The target is a PIN domain nuclease from Leptospira stimsonii.

Target sequence: MSRIILDSSVWIEYLGNSNSSIAAKVDELIDAENVYTNDLILSELVPFLKIRKQSKIISSLEAIERFSLKIDWNQIIEYQVSNLKNGINKVGIPDLIIAQNVVQNKAILFTLDKHFKLMSKNIKLKIY

Starting minibinder sequence: MAKKLKREEFAEEFDRLFEELKKSNGGGRKKLVARAIRLAVFILRNSDDSITAEEFIEMLRKFR

Here is the predicted structure of the unmutated complex.
Amino acid sequence: MSRIILDSSVWIEYLGNSNSSIAAKVDELIDAENVYTNDLILSELVPFLKIRKQSKIISSLEAIERFSLKIDWNQIIEYQVSNLKNGINKVGIPDLIIAQNVVQNKAILFTLDKHFKLMSKNIKLKIY
Amino acid sequence: MAKKLKREEFAEEFDRLFEELKKSNGGGRKKLVARAIRLAVFILRNSDDSITAEEFIEMLRKFR
């Protein structure tokens, strides 16, 4: 069974319920118990949720199984070199760390961010 | 009145579910997590404090 990591862009759409097709897909993944996360993605989401006092959502997100961040900085550098050689610009370090985490865990990334989709062409990053 | 009672029932259901999740130490934990997420999102979407994706995106831009 494939393990799926939802990045912040997908969580935002799901929680905001602004795109019913995304919400339906996320519901299916959650019900199938296929959803995983990491501390970087949580760190992007939780601050706003705390400001909005959404304790139940926060507790639920924090209960999702996390893939530990084990950062290989040489690989992060290599990812960015590959991106630049392929005309993929302005990819931030947080996105590279997320990509590395997904690849390290043989997972699939569910994202609405075109940078990840572009990177998947030259990095062993699988996109849902 | 019926709407208010339903809201309290869902919040109490979430609390009971999450207490069971905190005590979970093995099999069945992932199912409890899935149910907790689905219930928390249902409560959010049916509350006066619901969040739009636009609000969320705008706040995230302040971090960049």

All structures and outcomes described here are model predictions, and none is an experimental measurement.

Round 1 makes V33S and A40V in the starting design, and the predicted effect is strongly negative. In binder helix 2, Val33 originally rests against target Ala63 and Ile64, and Ala40 against target Lys56 and Ile57. The variant cannot be placed reliably, so its contacts are unknown. Serine may weaken a nonpolar contact, or valine may crowd a tight spot. The starting design remains the running best.

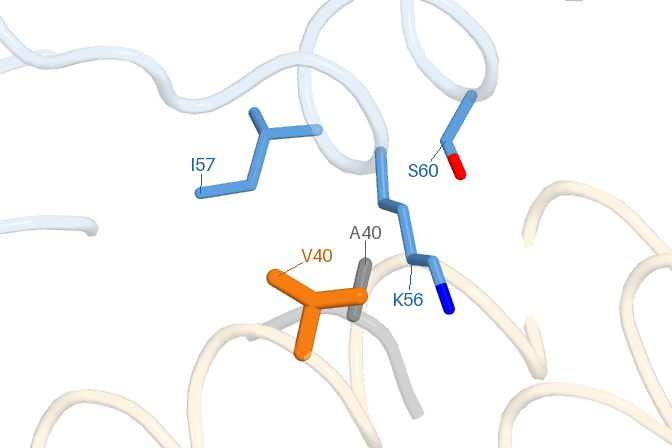
A40V near target Lys56, Ile57 and Ser60, with the old side chain gray, the new one orange and target residues blue. The close-ups each come from a single predicted structure, whose polar contacts are dashed; the text follows the consensus of the predictions, so the two can differ.

Round 2 combines F14W, R38K, L44N and R64Q, a set predicted to be beneficial. In binder helix 1, Trp14 keeps the phenylalanine's contact with target Lys56, reaches Ser59 and hydrogen-bonds to Ser60. Binder Lys38 retains the salt bridge to target Asp31 but gives up the one to Asp27. Binder Asn44 loses target Leu15 and gains a hydrogen bond to Gln54, while binder position 64 has no lasting contact before or after. Salt bridges also appear from binder Asp15 and Asp49 to target Lys56 and Arg52, respectively. The new polar pairings may explain the gain, though no substitution is isolated. All four enter the running best.

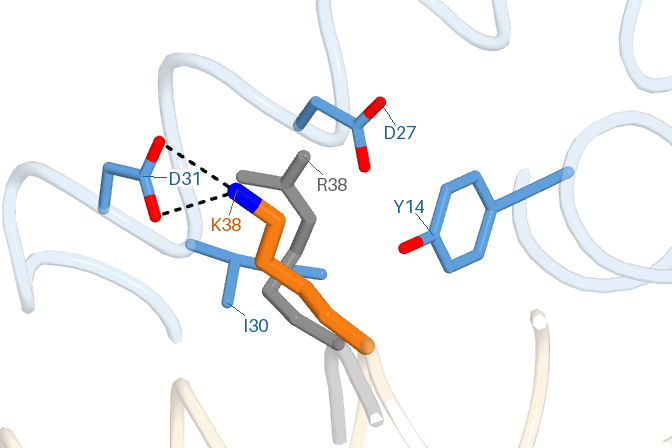
R38K beside target Tyr14, Asp27, Ile30 and Asp31.

Round 3 tries A36L, I37R, I51T and F56M, with a large predicted loss. Beforehand, the binder's Ala36 backbone bonds to target Ser60, Ile37 meets target Ser60 and Ile64, and binder Ile51 and Phe56 cover the patch around target Phe48. No dependable arrangement emerges afterward. Added bulk and charge on the contact face of helix 2 are plausible causes, as is thinner coverage of that patch.

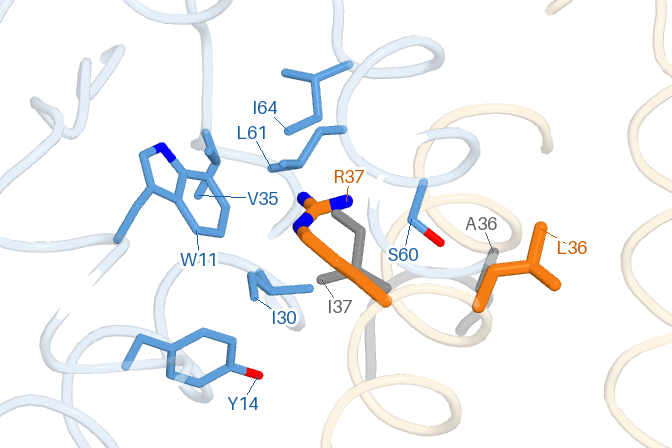
I37R and A36L among target Trp11, Ile30, Ser60 and Ile64.

In round 4, K31E, I43A, E55T and F56L make predicted affinity fall sharply. In binder helix 3, Phe56 spans target Ile12, Leu45, Phe48 and Leu49, whereas leucine reaches only Ile12. Binder Thr55 offers target Arg52 a hydrogen bond in place of a salt bridge. Binder positions 31 and 43 are marginal to begin with, so the helix 3 changes seem the likelier cause.

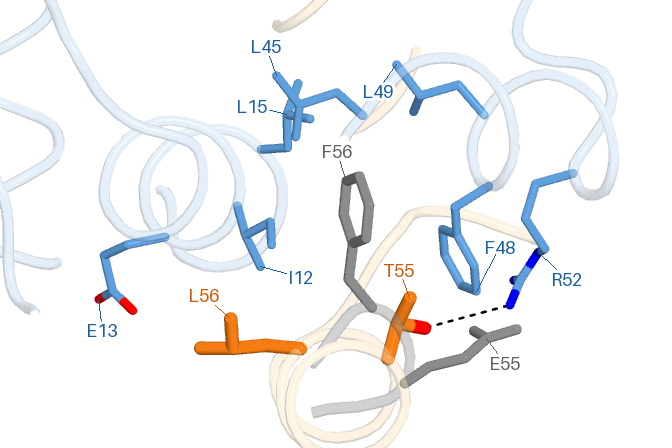
F56L and E55T with target Ile12, Leu45, Phe48, Leu49 and Arg52.

Round 5 introduces K31R, N44L, R45Y and M59E, and is predicted to be deleterious. Restoring binder Leu44 recovers target Leu15 but sacrifices the hydrogen bond to Gln54. Binder Tyr45 still bonds to the backbone of target Tyr14, and binder Arg31 stays peripheral. Binder Glu59 sets a charge against target Phe48, probably a poorer partner for the ring than methionine. The salt bridge from binder Asp49 to target Arg52 also disappears.

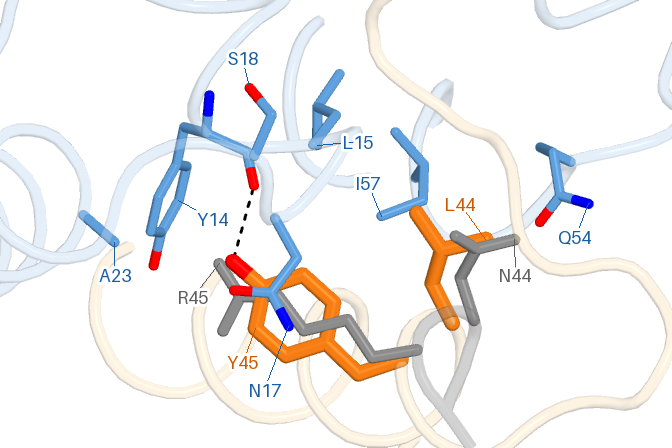
R45Y and N44L near target Tyr14, Leu15, Asn17, Gln54 and Ile57.

Round 6 pairs W14N with V33Y, and the predicted loss is large. The model finds no convincing placement for this variant. Asparagine is probably too small to reproduce the packing of binder Trp14 against target Lys56 and Ser59, and tyrosine may not fit where binder Val33 meets target Ala63 and Ile64.

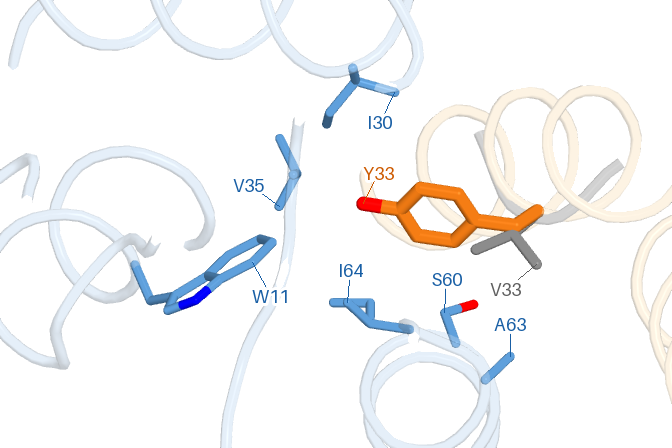
V33Y beside target Ile30, Val35, Ala63 and Ile64.

For round 7, F18L and F56A have a negative predicted effect. Binder Leu18 loses the phenylalanine's contact with target Ser59. Binder Ala56 keeps target Ile12 and Phe48 but no longer reaches Leu45 or Leu49, and the hydrogen bonds to target Ser60 go as well. Both rings may help seat the binder. Still, the loss is milder than in round 4, so size at position 56 cannot alone explain the two results.

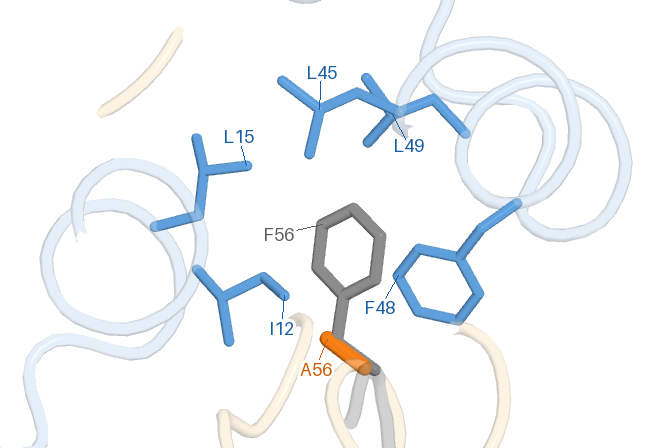
F56A facing target Ile12, Leu15, Leu45, Phe48 and Leu49.

With K30R and F56W in round 8, predicted affinity rises. Binder Arg30 preserves the lysine's contact with target Glu33, hydrogen bond to Tyr36 and salt bridge to Glu65. Binder Trp56 keeps the phenylalanine's partners and adds target Leu15, suggesting that the larger ring fills this hydrophobic patch more fully, although the substitutions are not tested apart. Elsewhere, binder Arg45 gains a hydrogen bond to target Asn17, and binder Leu60 eases off target Ile12. Both substitutions join the running best.

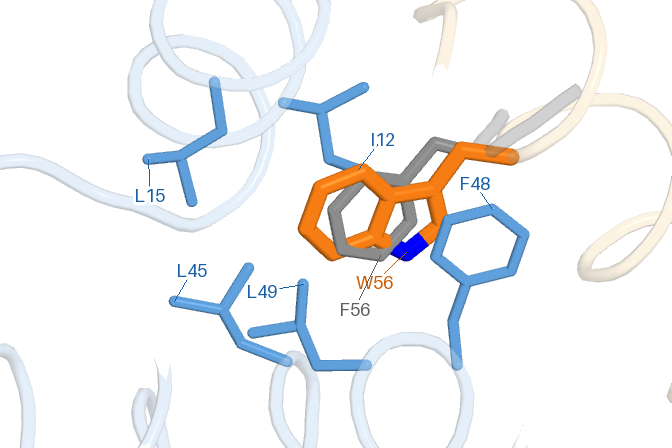
F56W facing target Ile12, Leu15, Leu45, Phe48 and Leu49.

Round 9 tests K31R and A53P, giving a predicted loss. Binder Ala53, in helix 3, lies against target Ile12 and Glu13 and shares a backbone hydrogen bond with Gly16. Proline has no amide hydrogen to donate and only grazes target Gly16. Binder position 31 just brushes target Glu33 in either form, which points to the proline as the probable cause.

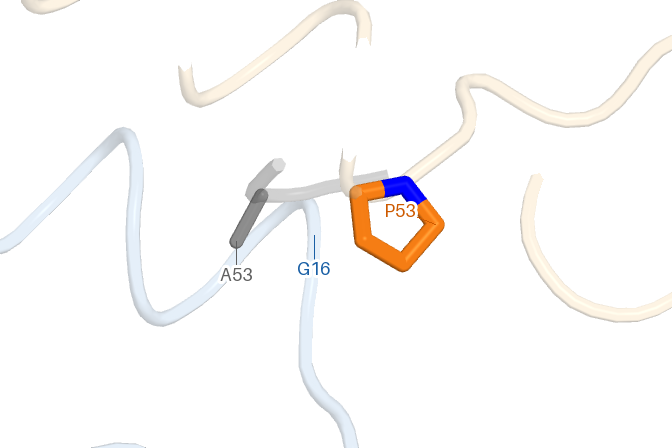
A53P near target Gly16, with the old binder laid onto the new pose.

Round 10 couples R29Y with A53P and is predicted to be strongly deleterious. Binder Tyr29 keeps the arginine's hydrogen bond to the backbone of target Ala63. Binder Pro53 touches target Gly16 but again lacks the backbone bond, and binder Asp49 loses its salt bridge to target Arg52. This adds to the case against proline, though the contacts do not clearly explain the steeper drop.

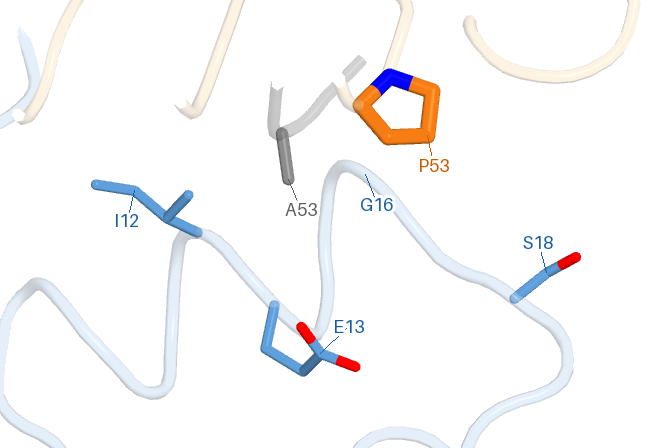
A53P with target Ile12, Glu13, Gly16 and Ser18.

In round 11, I57R and L60G lower predicted affinity. Both original helix 3 residues only skim target Ile12, with binder Ile57 also near target Glu13. Binder Arg57 makes no persistent contact, and Gly60 remains marginal. These small changes explain little. Glycine may destabilize the helix, or the lost nonpolar side chains may support the binder's own core.

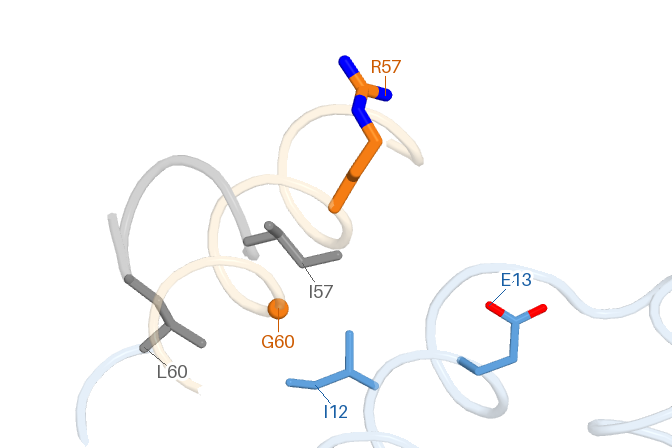
I57R and L60G beside target Ile12 and Glu13.

Round 12 makes K38L and D49E, and the predicted effect is negative. Binder Leu38 lies against target Asp27 and Ile30 but cannot replace the lysine's salt bridge to Asp31. In the binder loop, Glu49 retains the backbone hydrogen bond to target Arg52 yet loses the salt bridge. The missing charge pairs probably account for the loss, and the loop's pairing seems to depend on side-chain length as well as charge.

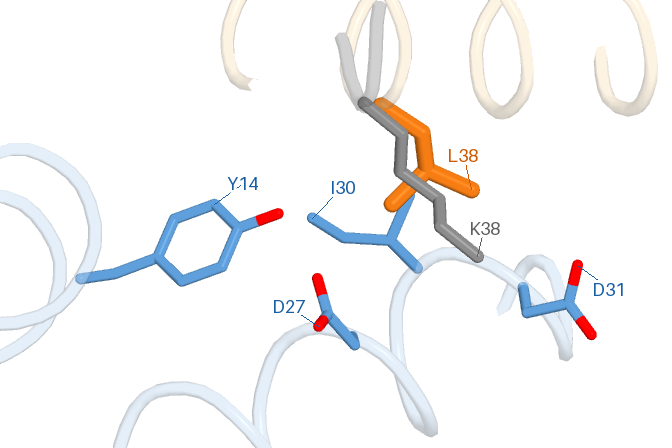
K38L beside target Tyr14, Asp27, Ile30 and Asp31.

R30Y and I51E, in round 13, bring a large predicted loss. Binder Tyr30 still touches target Glu33 but drops the polar links to Tyr36 and Glu65. Binder Ile51 nestles among target Leu15, Phe48, Arg52 and Gln54, whereas glutamate holds none of them, plausibly because burying a charge there is costly. Nearby, binder Asp49 loses its bonds to target Arg52. Either site could drive the result.

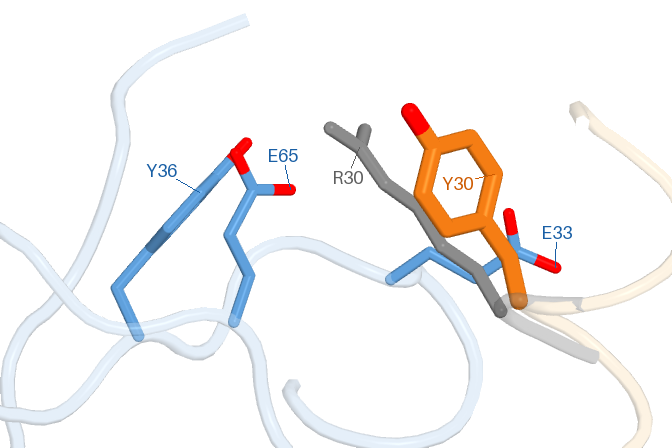
R30Y near target Glu33, Tyr36 and Glu65.

Round 14 tries A11S and K38P, and predicted affinity falls. Binder Ser11 gains a hydrogen bond to target Lys56, which alanine scarcely reaches. Binder Pro38 keeps target Ile30 but loses the Asp31 salt bridge. Proline may also distort helix 2, which would fit the loss of hydrogen bonds from binder Arg30 to target Tyr36 and from binder Ala36 to target Ser60.

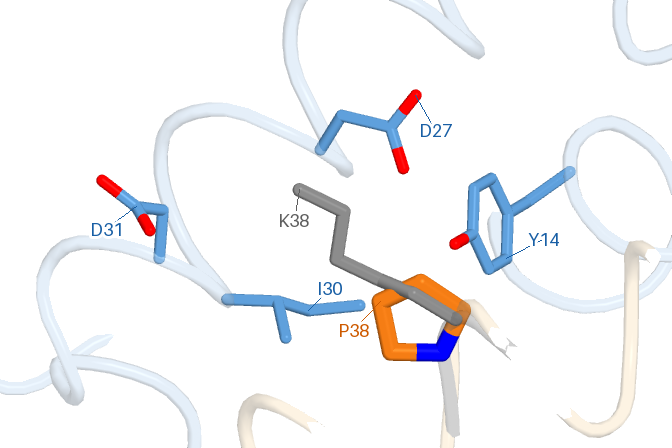
K38P beside target Tyr14, Asp27, Ile30 and Asp31.

Round 15 combines W14E, R30M, I37S and M59V, with a strongly negative predicted effect. The modelled complex is too uncertain to read. The substitutions remove the ring lying on target Lys56 and Ser59, the charge paired with target Glu65 and the hydrophobic bulk against target Ile30 and Ile64, and they shorten the side chain at target Phe48. Several losses probably add up.

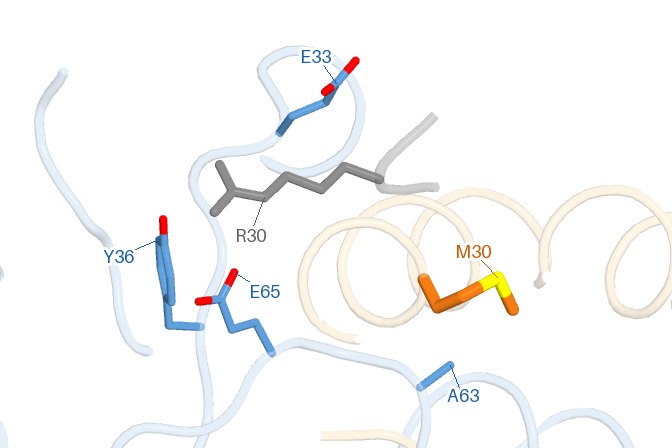
R30M near target Glu33, Tyr36 and Glu65, with the variant laid onto the earlier design's pose.

In round 16, A40F and R45Q are predicted to be strongly deleterious. Binder Phe40 keeps target Ile57 but trades Lys56 for Leu15. Binder Gln45 bonds to target Ser18 instead of Asn17 and the Tyr14 backbone. Farther away, binder Trp14 loses target Ser59 and Ser60, and binder Arg29 loses its bond to target Ala63. The bulky ring may shift the binder across the surface, a cost the new contacts apparently do not offset.

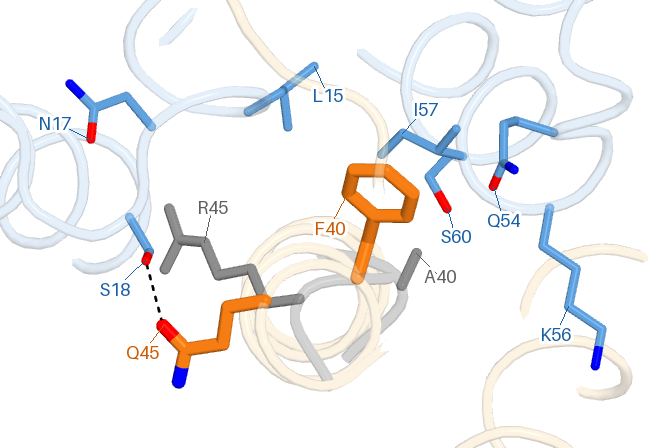
A40F and R45Q among target Leu15, Asn17, Ser18, Lys56 and Ile57.

The overall best is the round 8 design, which carries F14W, K30R, R38K, L44N, F56W and R64Q. It shows a large predicted gain over the start, and its interface is modelled with confidence.

Final sequence: MAKKLKREEFAEEWDRLFEELKKSNGGGRRKLVARAIKLAVFINRNSDDSITAEEWIEMLRKFQ

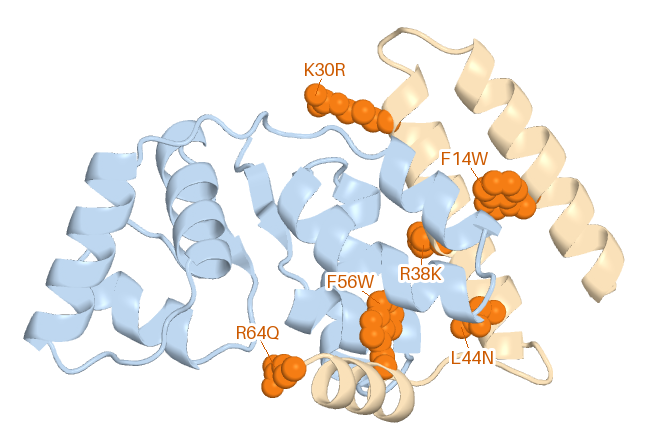
The final complex, with the target pale blue, the binder pale orange and side chains that differ from the start as orange spheres.

The predictions favor a binder that covers the target's hydrophobic surfaces and pairs with the charges around them, though each positional preference is inferred from grouped substitutions. The patch of target Ile12, Leu15, Leu45, Phe48 and Leu49 suits a large aromatic at binder position 56, tryptophan in the best design, supported by nonpolar Ile51 and Met59. Along helix 2, binder Val33, Ile37 and a small Ala40 suit the surface formed by target Ile30, Ile57, Ala63 and Ile64. Binder Trp14 supplies both packing and a hydrogen bond around target Ser60.

At the edges, the predictions favor positive side chains at binder positions 30 and 38, facing target Glu65 and Asp31, and acidic binder Asp49 and Glu55 around target Arg52. They also favor keeping binder Arg45 by the backbone of target Tyr14, and binder Ala53 close to target Gly16. They argue against proline at binder positions 38 and 53, extra bulk at 33, 36 and 40, charged or polar residues at 37 and 51, and smaller side chains at 14 and 56.